# Nanobody edits against a DUF4259 domain-containing protein

Target, a DUF4259 domain-containing protein from Actinomycetes: MSAWGTGPFENDDALDLVGEINDSQPDEIADLLTDILSLTDQEEEIDEVEGYEAFAACALLGVKLGRLEAEQPDVLDAVAKIPTEIVGALLPNARTMLTRILDDNSEFAELWIESGRLEKIRGEIGKIQRALR

Starting nanobody, numbered sequentially along the chain: QVQLVESGGGLVQAGGSLRLSCTASGRTSRFRTIAWFRQAPGKERDRVSAIARYVSATWYHDSVKGRFTISRDNAKNTVYLQMNSLKPEDTAVYYCAAFRTSSSSPDSSNVYWGQGTQVTVSS

In silico complex, binder last:
């Protein structure tokens, strides 16, 4: 695991996603975000990469809506490339994924439990949940 | 789980063409790269070509550059390998593989393999 903090962009998987968005066209970005946020079936396991990607994707939507802040230039560039018209359609799944990444079928959640930082990550996710309300 | 199904293999005379297809289903959000590999009898599996799923990036082995073209149709979760100017040396079982990262190096923890499709190029 290559994470240096608990924020949504403080890990390598999030930075890779941001880079992918910055290298993509608008319809590719829509497909990518839709796929990342499609893991809503609670019977299926989420691994740590899928968790970090969903965490970052939801944060990007919050920034796009003007309800979260980001200061990293590459994050701001990625947010600018997300087409405004797709955000509303992504929100129901995004809200579900914020619950999914902390549920019993999540290796992402197990990672934070094992590190003793579950409550800190829950706080970070709560900020995003409020932004996507 | 990701499932990959190849099609389009067959027998063709040297100089001919074939188009291979690789259709992905299941949890397709897990992969960022699809690559074609080939394995001739008695040889190791060799990487032929690769394509990124969400960015415009492709790679070709030198032995196929200019003859093979990889492309994708994300709406159908399908990757194609157009093989032109085929040579007997291209004879192999062709496999598609889906990779979680932009790397297409084989790794059992990060790769999903198809069943393979035979390509035979006769003189």
């Amino acid at each position: 695991m290559s994470a240096w903090g608990t924020g949504p962009f403080e890990n390598d998987d999030a930075l890779d996603l941001v880079g992918e968005i910055n290298d993509s066209q608008p319809d590719e970005i829509a497909d990518l975000l839709t796929d990342i946020l499609s893991l809503t079936d609670q019977e299926e396991e989420i691994d740590e990469v899928e968790g970090y990607e969903a965490f970052a994707a939801c944060a990007l939507l919050g920034v796009k809506l003007g309800r979260l802040e980001a200061e990293q230039p590459d994050v701001l560039d990625a947010v600018a490339k997300i087409p405004t018209e797709i955000v509303g359609a992504l929100l129901p799944n995004a809200r579900t994924m914020l619950t999914r990444i902390l549920d019993d079928n999540s290796e992402f959640a197990e990672l934070w439990i094992e590190s003793g930082r579950l409550e800190k990550i829950r706080g970070e996710i709560g900020k995003i949940q409020r932004a996507l309300r | 789980q990701v499932q990959l199904v190849e099609s389009g293999g067959g027998l063709v005379q040297a100089g001919g063409s074939l188009r291979l297809s690789c259709t992905a289903s299941g949890r397709t959000s897990r992969f960022r790269t699809i690559a074609w590999f080939r394995q001739a009898p008695g040889k190791e599996r060799d990487r032929v070509s690769a394509i990124a799923r969400y960015v415009s990036a492709t790679w070709y082995h030198d032995s196929v550059k200019g003859r093979f073209t990889i492309s994708r149709d994300n709406a159908k979760n399908t990757v194609y390998l157009q093989m032109n100017s085929l040579k007997p040396e291209d004879t192999a079982v062709y496999y598609c593989a889906a990779f979680r990262t932009s790397s297409s190096s084989p790794d059992s923890s990060n790769v999903y393999w198809g069943q393979g499709t035979q390509v035979t190029v006769s003189s």

All structures and outcomes here are computed predictions, and none has been tested by experiment.

## Trial 1: R30->S and Y54->F

R30->S in CDR1 with Y54->F in CDR2 is computed to be strongly unfavorable against the starting design. The binder's R30 forms salt bridges with target D47 and E50, while its Y54 rests against target D31 and L32 and hydrogen-bonds to D35. Serine lacks the charge, and phenylalanine keeps the ring but lacks the hydroxyl. The variant cannot be placed reliably, and either loss could be responsible.

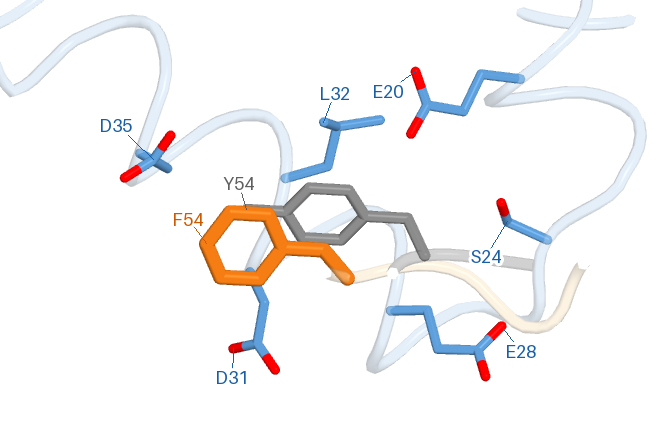
Y54->F near target D31, L32 and D35, with the old side chain gray, the new one orange and target residues blue. Dashes in these pictures mark polar contacts in a single prediction; the description keeps to bonds found in a majority of the models.

## Trial 2: S29->N and R30->H

The CDR1 pair S29->N and R30->H comes out far behind in the prediction. The binder's small S29 sits against target D35, where asparagine needs more room. Histidine is shorter than arginine and mostly neutral, so it is probably a poor partner for target D47 and E50. No dependable pose emerges.

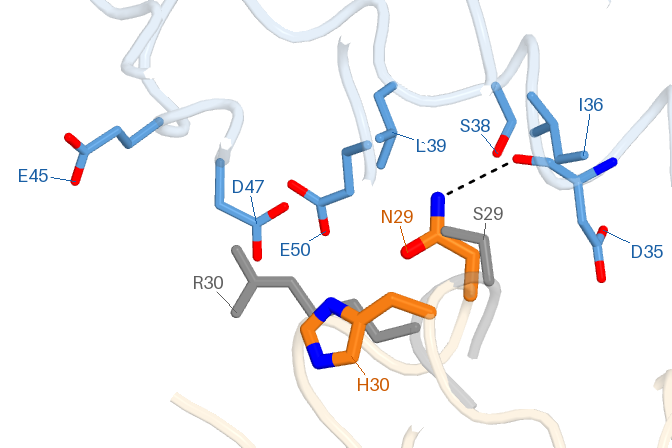
S29->N and R30->H near target D35, D47 and E50.

## Trial 3: R27->K and T28->D

R27->K with T28->D, both in CDR1, is computed to be highly unfavorable. The binder's R27 lies against target L39, pairs with E44 and E50, and hydrogen-bonds to the backbone of E45. Lysine keeps the charge but lacks the broad guanidinium group that can serve several partners. T28 has no lasting contact, though aspartate there could be repelled by nearby target acids. The variant's placement is uncertain, so both explanations remain open.

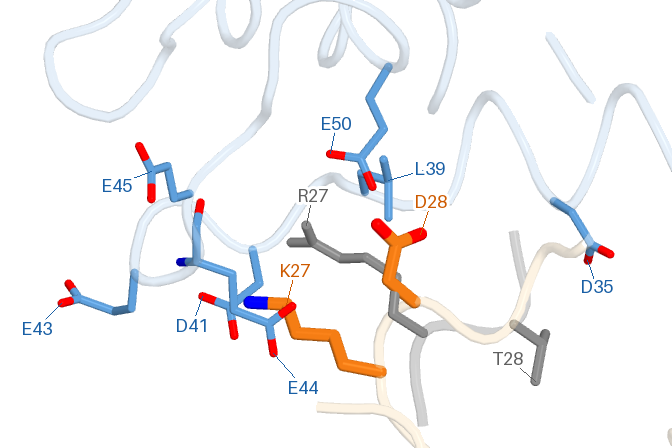
R27->K and T28->D, overlaid on the earlier pose, near target L39, E44, E45 and E50.

## Trial 4: R30->P and R53->G

Combining R30->P with R53->G in CDR2 comes out behind in the prediction, without a trustworthy pose. The edits remove the charges that pair binder R30 with target D47 and E50, and binder R53 with target D35. Proline's rigidity and glycine's flexibility may also reshape the loops.

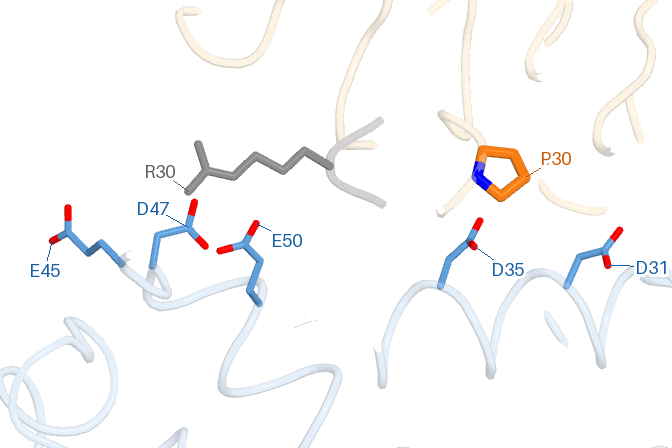
R30->P, overlaid on the earlier pose, near target E45, D47 and E50.

## Trial 5: R27->K and Y54->N

R27->K with Y54->N falls far behind in the prediction. Asparagine can form hydrogen bonds but offers no ring to cover target D31 and L32, and lysine again replaces the arginine facing target E44 and E50. The complex is too uncertain to show which matters more.

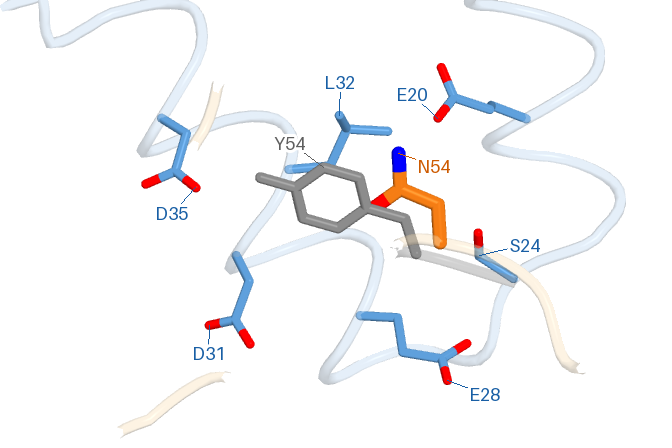
Y54->N, overlaid on the earlier pose, near target D31, L32 and D35.

## Trial 6: S109->D and V111->D

S109->D and V111->D in CDR3 are together computed to be favorable. Neither position contacts the target consistently, before or after, so contacts do not explain the gain. Added negative charge is evidently acceptable here despite the acidic target. Both edits are carried forward in the best design so far.

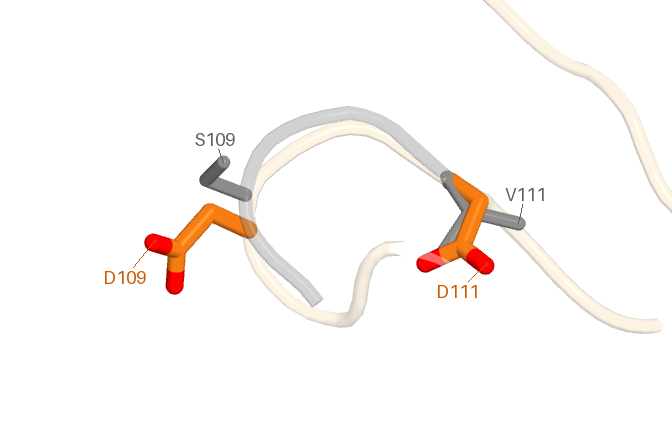
S109->D and V111->D, with no target residue close enough to be drawn.

## Trial 7: R30->S and V55->A

R30->S with V55->A in CDR2 comes out behind the best design so far in the prediction. Serine only grazes target E50, and the salt bridges to D47 and E50 disappear, as expected for a short, neutral side chain. Binder V55 rests against target D23, whereas alanine makes only faint contact with D23, S24 and E28.

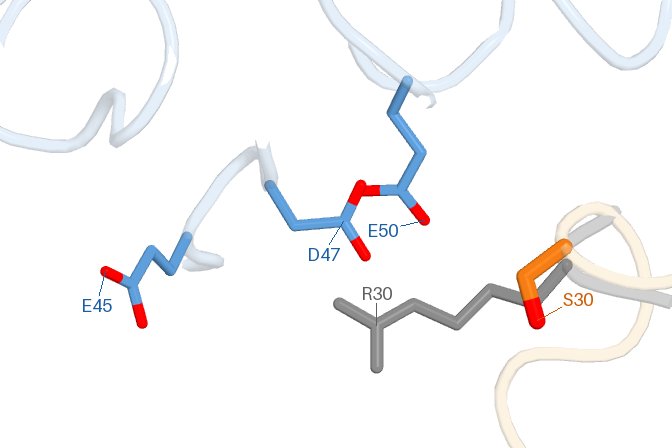
R30->S near target E45, D47 and E50.

## Trial 8: T33->S and V55->A

T33->S in CDR1 with V55->A is computed to be about neutral and is not kept. Binder position 33 has no regular contact either way, and alanine at 55 still meets target D23. Elsewhere, binder R32 gains contact with target L32, while R27 loses its contact with target L39 and S29 with target D35. Since V55->A is tolerated here, R30->S is the likelier cause of the setback in trial 7.

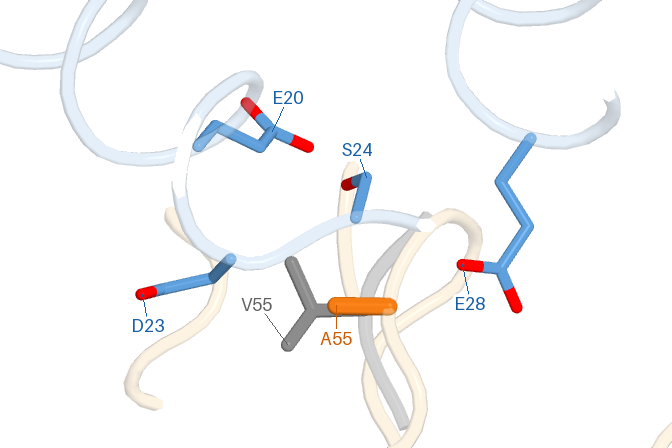
V55->A near target E20, D23, S24 and E28.

## Trial 9: R27->Q and R100->Y

R27->Q with R100->Y in CDR3 is computed to be very unfavorable and yields no reliable pose. The binder's R100 pairs with target D47 and lies against V49. Tyrosine might preserve that nonpolar contact but cannot form the salt bridge, and glutamine likewise offers no charge to target E44 and E50.

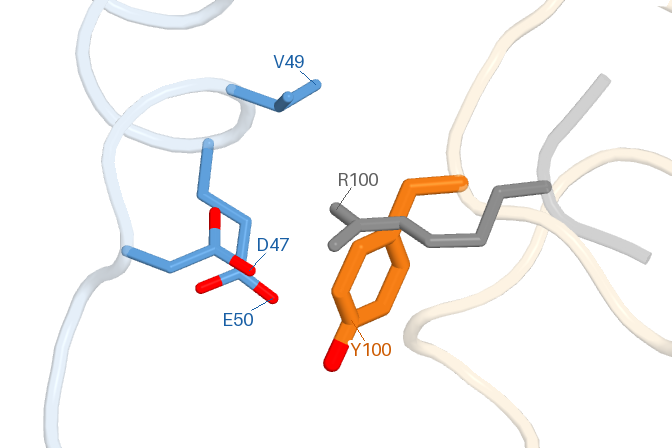
R100->Y near target D47, V49 and E50.

## Trial 10: R27->D and S29->Y

In the prediction, R27->D with S29->Y comes out far behind. Aspartate reverses the charge facing target E44 and E50, plausibly turning attraction into repulsion. Tyrosine may also be too bulky for serine's place against target D35, although the uncertain pose cannot confirm a clash.

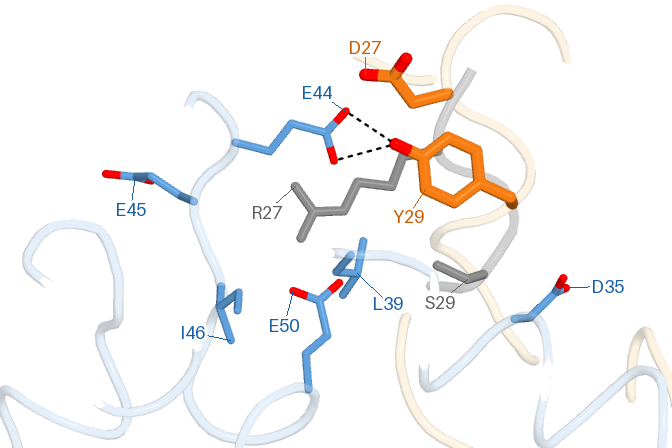
R27->D and S29->Y near target D35, L39, E44 and E50.

## Trial 11: S29->E and R30->Q

S29->E with R30->Q is computed to be strongly unfavorable, leaving the binder's placement unresolved. Glutamate brings an acid to a position beside target D35. Glutamine retains some of arginine's length but none of its charge, which probably weakens the predicted attraction to target D47 and E50.

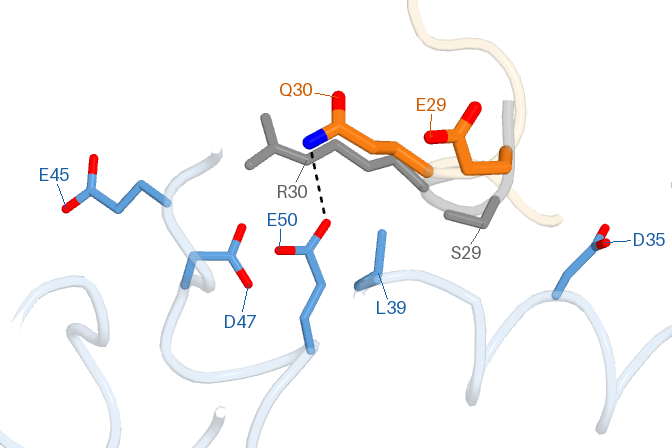
S29->E and R30->Q near target D35, D47 and E50.

## Trial 12: R27->V and R100->H

The pairing of R27->V and R100->H comes out far behind in the prediction. Valine could suit target L39 but cannot replace the polar links to E44, E45 and E50. Histidine is a short, weakly basic substitute opposite target D47. As in trial 9, both arginines are gone and no convincing pose remains.

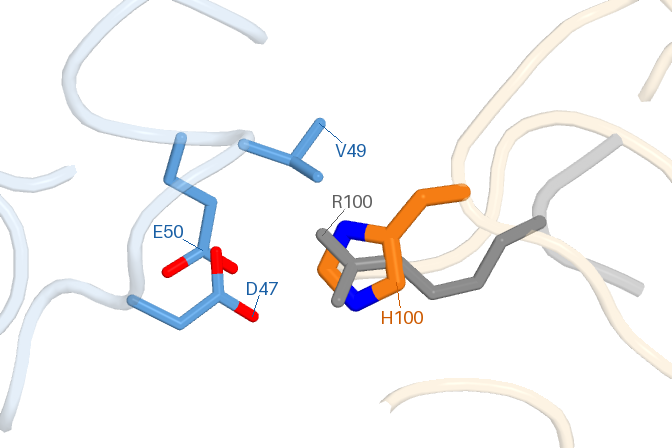
R100->H near target D47, V49 and E50.

## Trial 13: S29->Y and R32->N

S29->Y with R32->N in CDR1 is computed to be unfavorable by a wide margin. The binder's R32 lies along target E20 and forms salt bridges with E20 and E53, a role for which asparagine lacks both reach and charge. Tyrosine again adds bulk beside target D35. The pose is unreliable, and the two effects cannot be separated.

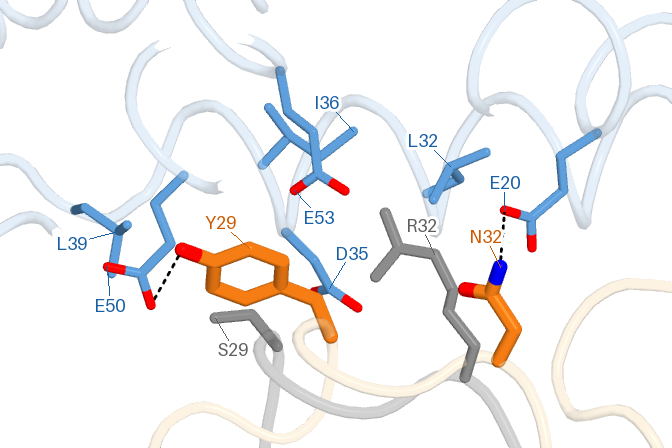
S29->Y and R32->N near target E20, D35 and E53.

## Trial 14: R53->K and S102->A

R53->K with S102->A in CDR3 comes out ahead in the prediction. Lysine keeps a positive charge near target D35 but only brushes it, where arginine forms a salt bridge. Binder position 102 has no persistent contact in either design. The contacts therefore do not account for the improvement, and neither edit can be credited alone. Both join the best design so far.

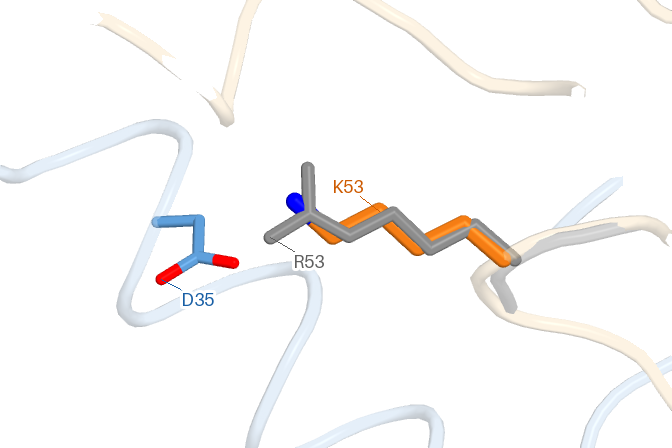
R53->K near target D35.

## Trial 15: R30->S and I34->M

R30->S with I34->M in CDR1 is computed to be highly unfavorable, with no well-defined pose. Binder I34 has no sustained target contact, so methionine would probably act through the nanobody's own structure. Serine again removes the charge facing target D47 and E50, a loss shared with trials 1 and 7.

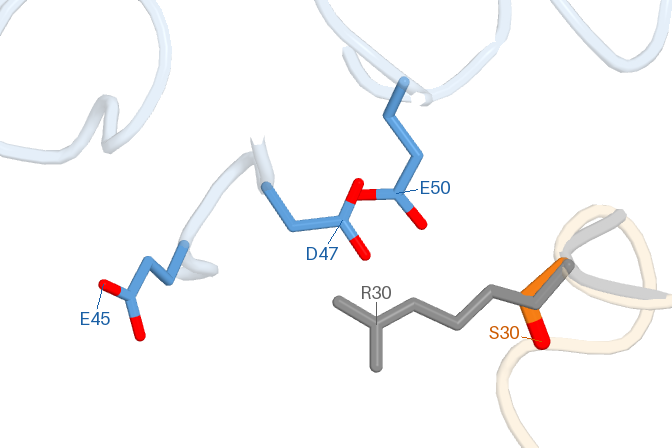
R30->S near target E45, D47 and E50.

## Trial 16: S104->V and N110->Y

The CDR3 edits S104->V and N110->Y come out ahead in the prediction, and both are carried forward. Neither position engages the target steadily, before or after. However, binder R32 gains contacts with target L32 and I36, binder V55 gains one with target E20, and binder S56 loses a hydrogen bond to target E28. The pair may act indirectly, seating the other loops more closely against the target's helices.

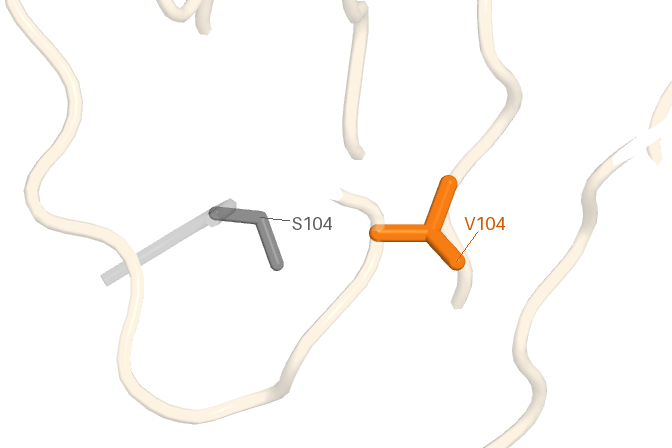
S104->V, with the previous binder overlaid on the new pose and no target residue close enough to be drawn.

## Trial 17: S29->K and R32->N

S29->K with R32->N is computed to be strongly unfavorable against the best design so far. Binder R32 now lies against target L32 and I36 as well as pairing with E20 and E53, and asparagine is unlikely to do both jobs. Lysine could in principle pair with target D35, but it does not rescue the variant, whose placement is uncertain.

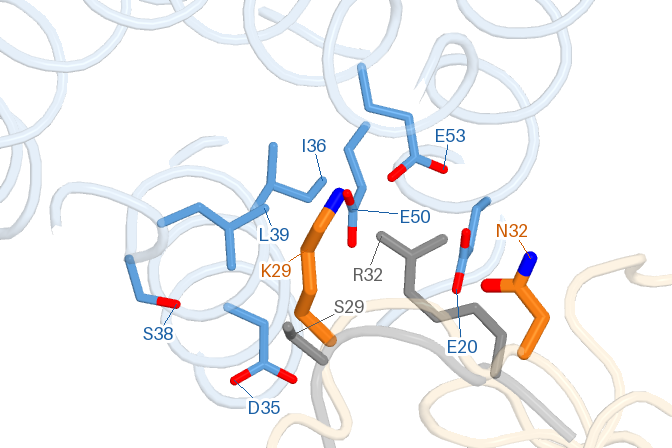
S29->K and R32->N, overlaid on the earlier pose, near target E20, D35, I36 and E53.

## The final design

The best design overall comes from trial 16: QVQLVESGGGLVQAGGSLRLSCTASGRTSRFRTIAWFRQAPGKERDRVSAIAKYVSATWYHDSVKGRFTISRDNAKNTVYLQMNSLKPEDTAVYYCAAFRTASVSPDSDYDYWGQGTQVTVSS

It carries R53->K, S102->A, S104->V, S109->D, N110->Y and V111->D. It comes out far ahead of the start in the prediction, with a moderately confident interface. In this final model, binder K53 does form a salt bridge with target D35, and binder A102 contacts target E20.

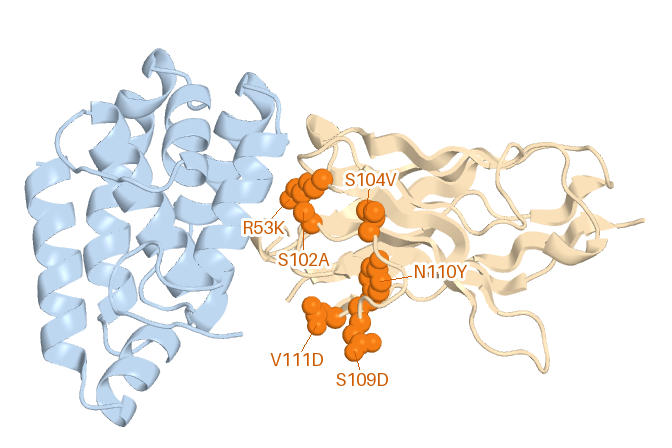
The final complex, with the target pale blue, the binder pale orange and the side chains that differ from the start as orange spheres.

## What this target wants from a binder

The predictions favor long, positively charged side chains facing the target's acidic helices and loop. CDR1 supplies arginines at 27 for target E44 and E50, at 30 for target D47 and E50, and at 32 for target E20 and E53. Every variant replacing one of them comes out behind, even with lysine at 27, although each also carries a second edit. Binder R100 adds a salt bridge to target D47, and framework R72 one to target E28. Either lysine or arginine at binder position 53 can pair with target D35.

The modelled interface also uses a small serine at binder position 29 against target D35, and a tyrosine at 54 that covers target D31 and L32 and hydrogen-bonds to D35 and, through its backbone, to S24. Evidence for positions 29, 54 and 100 is less direct, because their edits always accompany the loss of a CDR1 arginine. Position 55 appears to accept valine or alanine.

The predictions argue against shortening, neutralizing or reversing the charge of the CDR1 arginines. They favor keeping those residues and varying CDR3 positions with little direct target contact, where both acidic and nonpolar replacements appear in improved designs.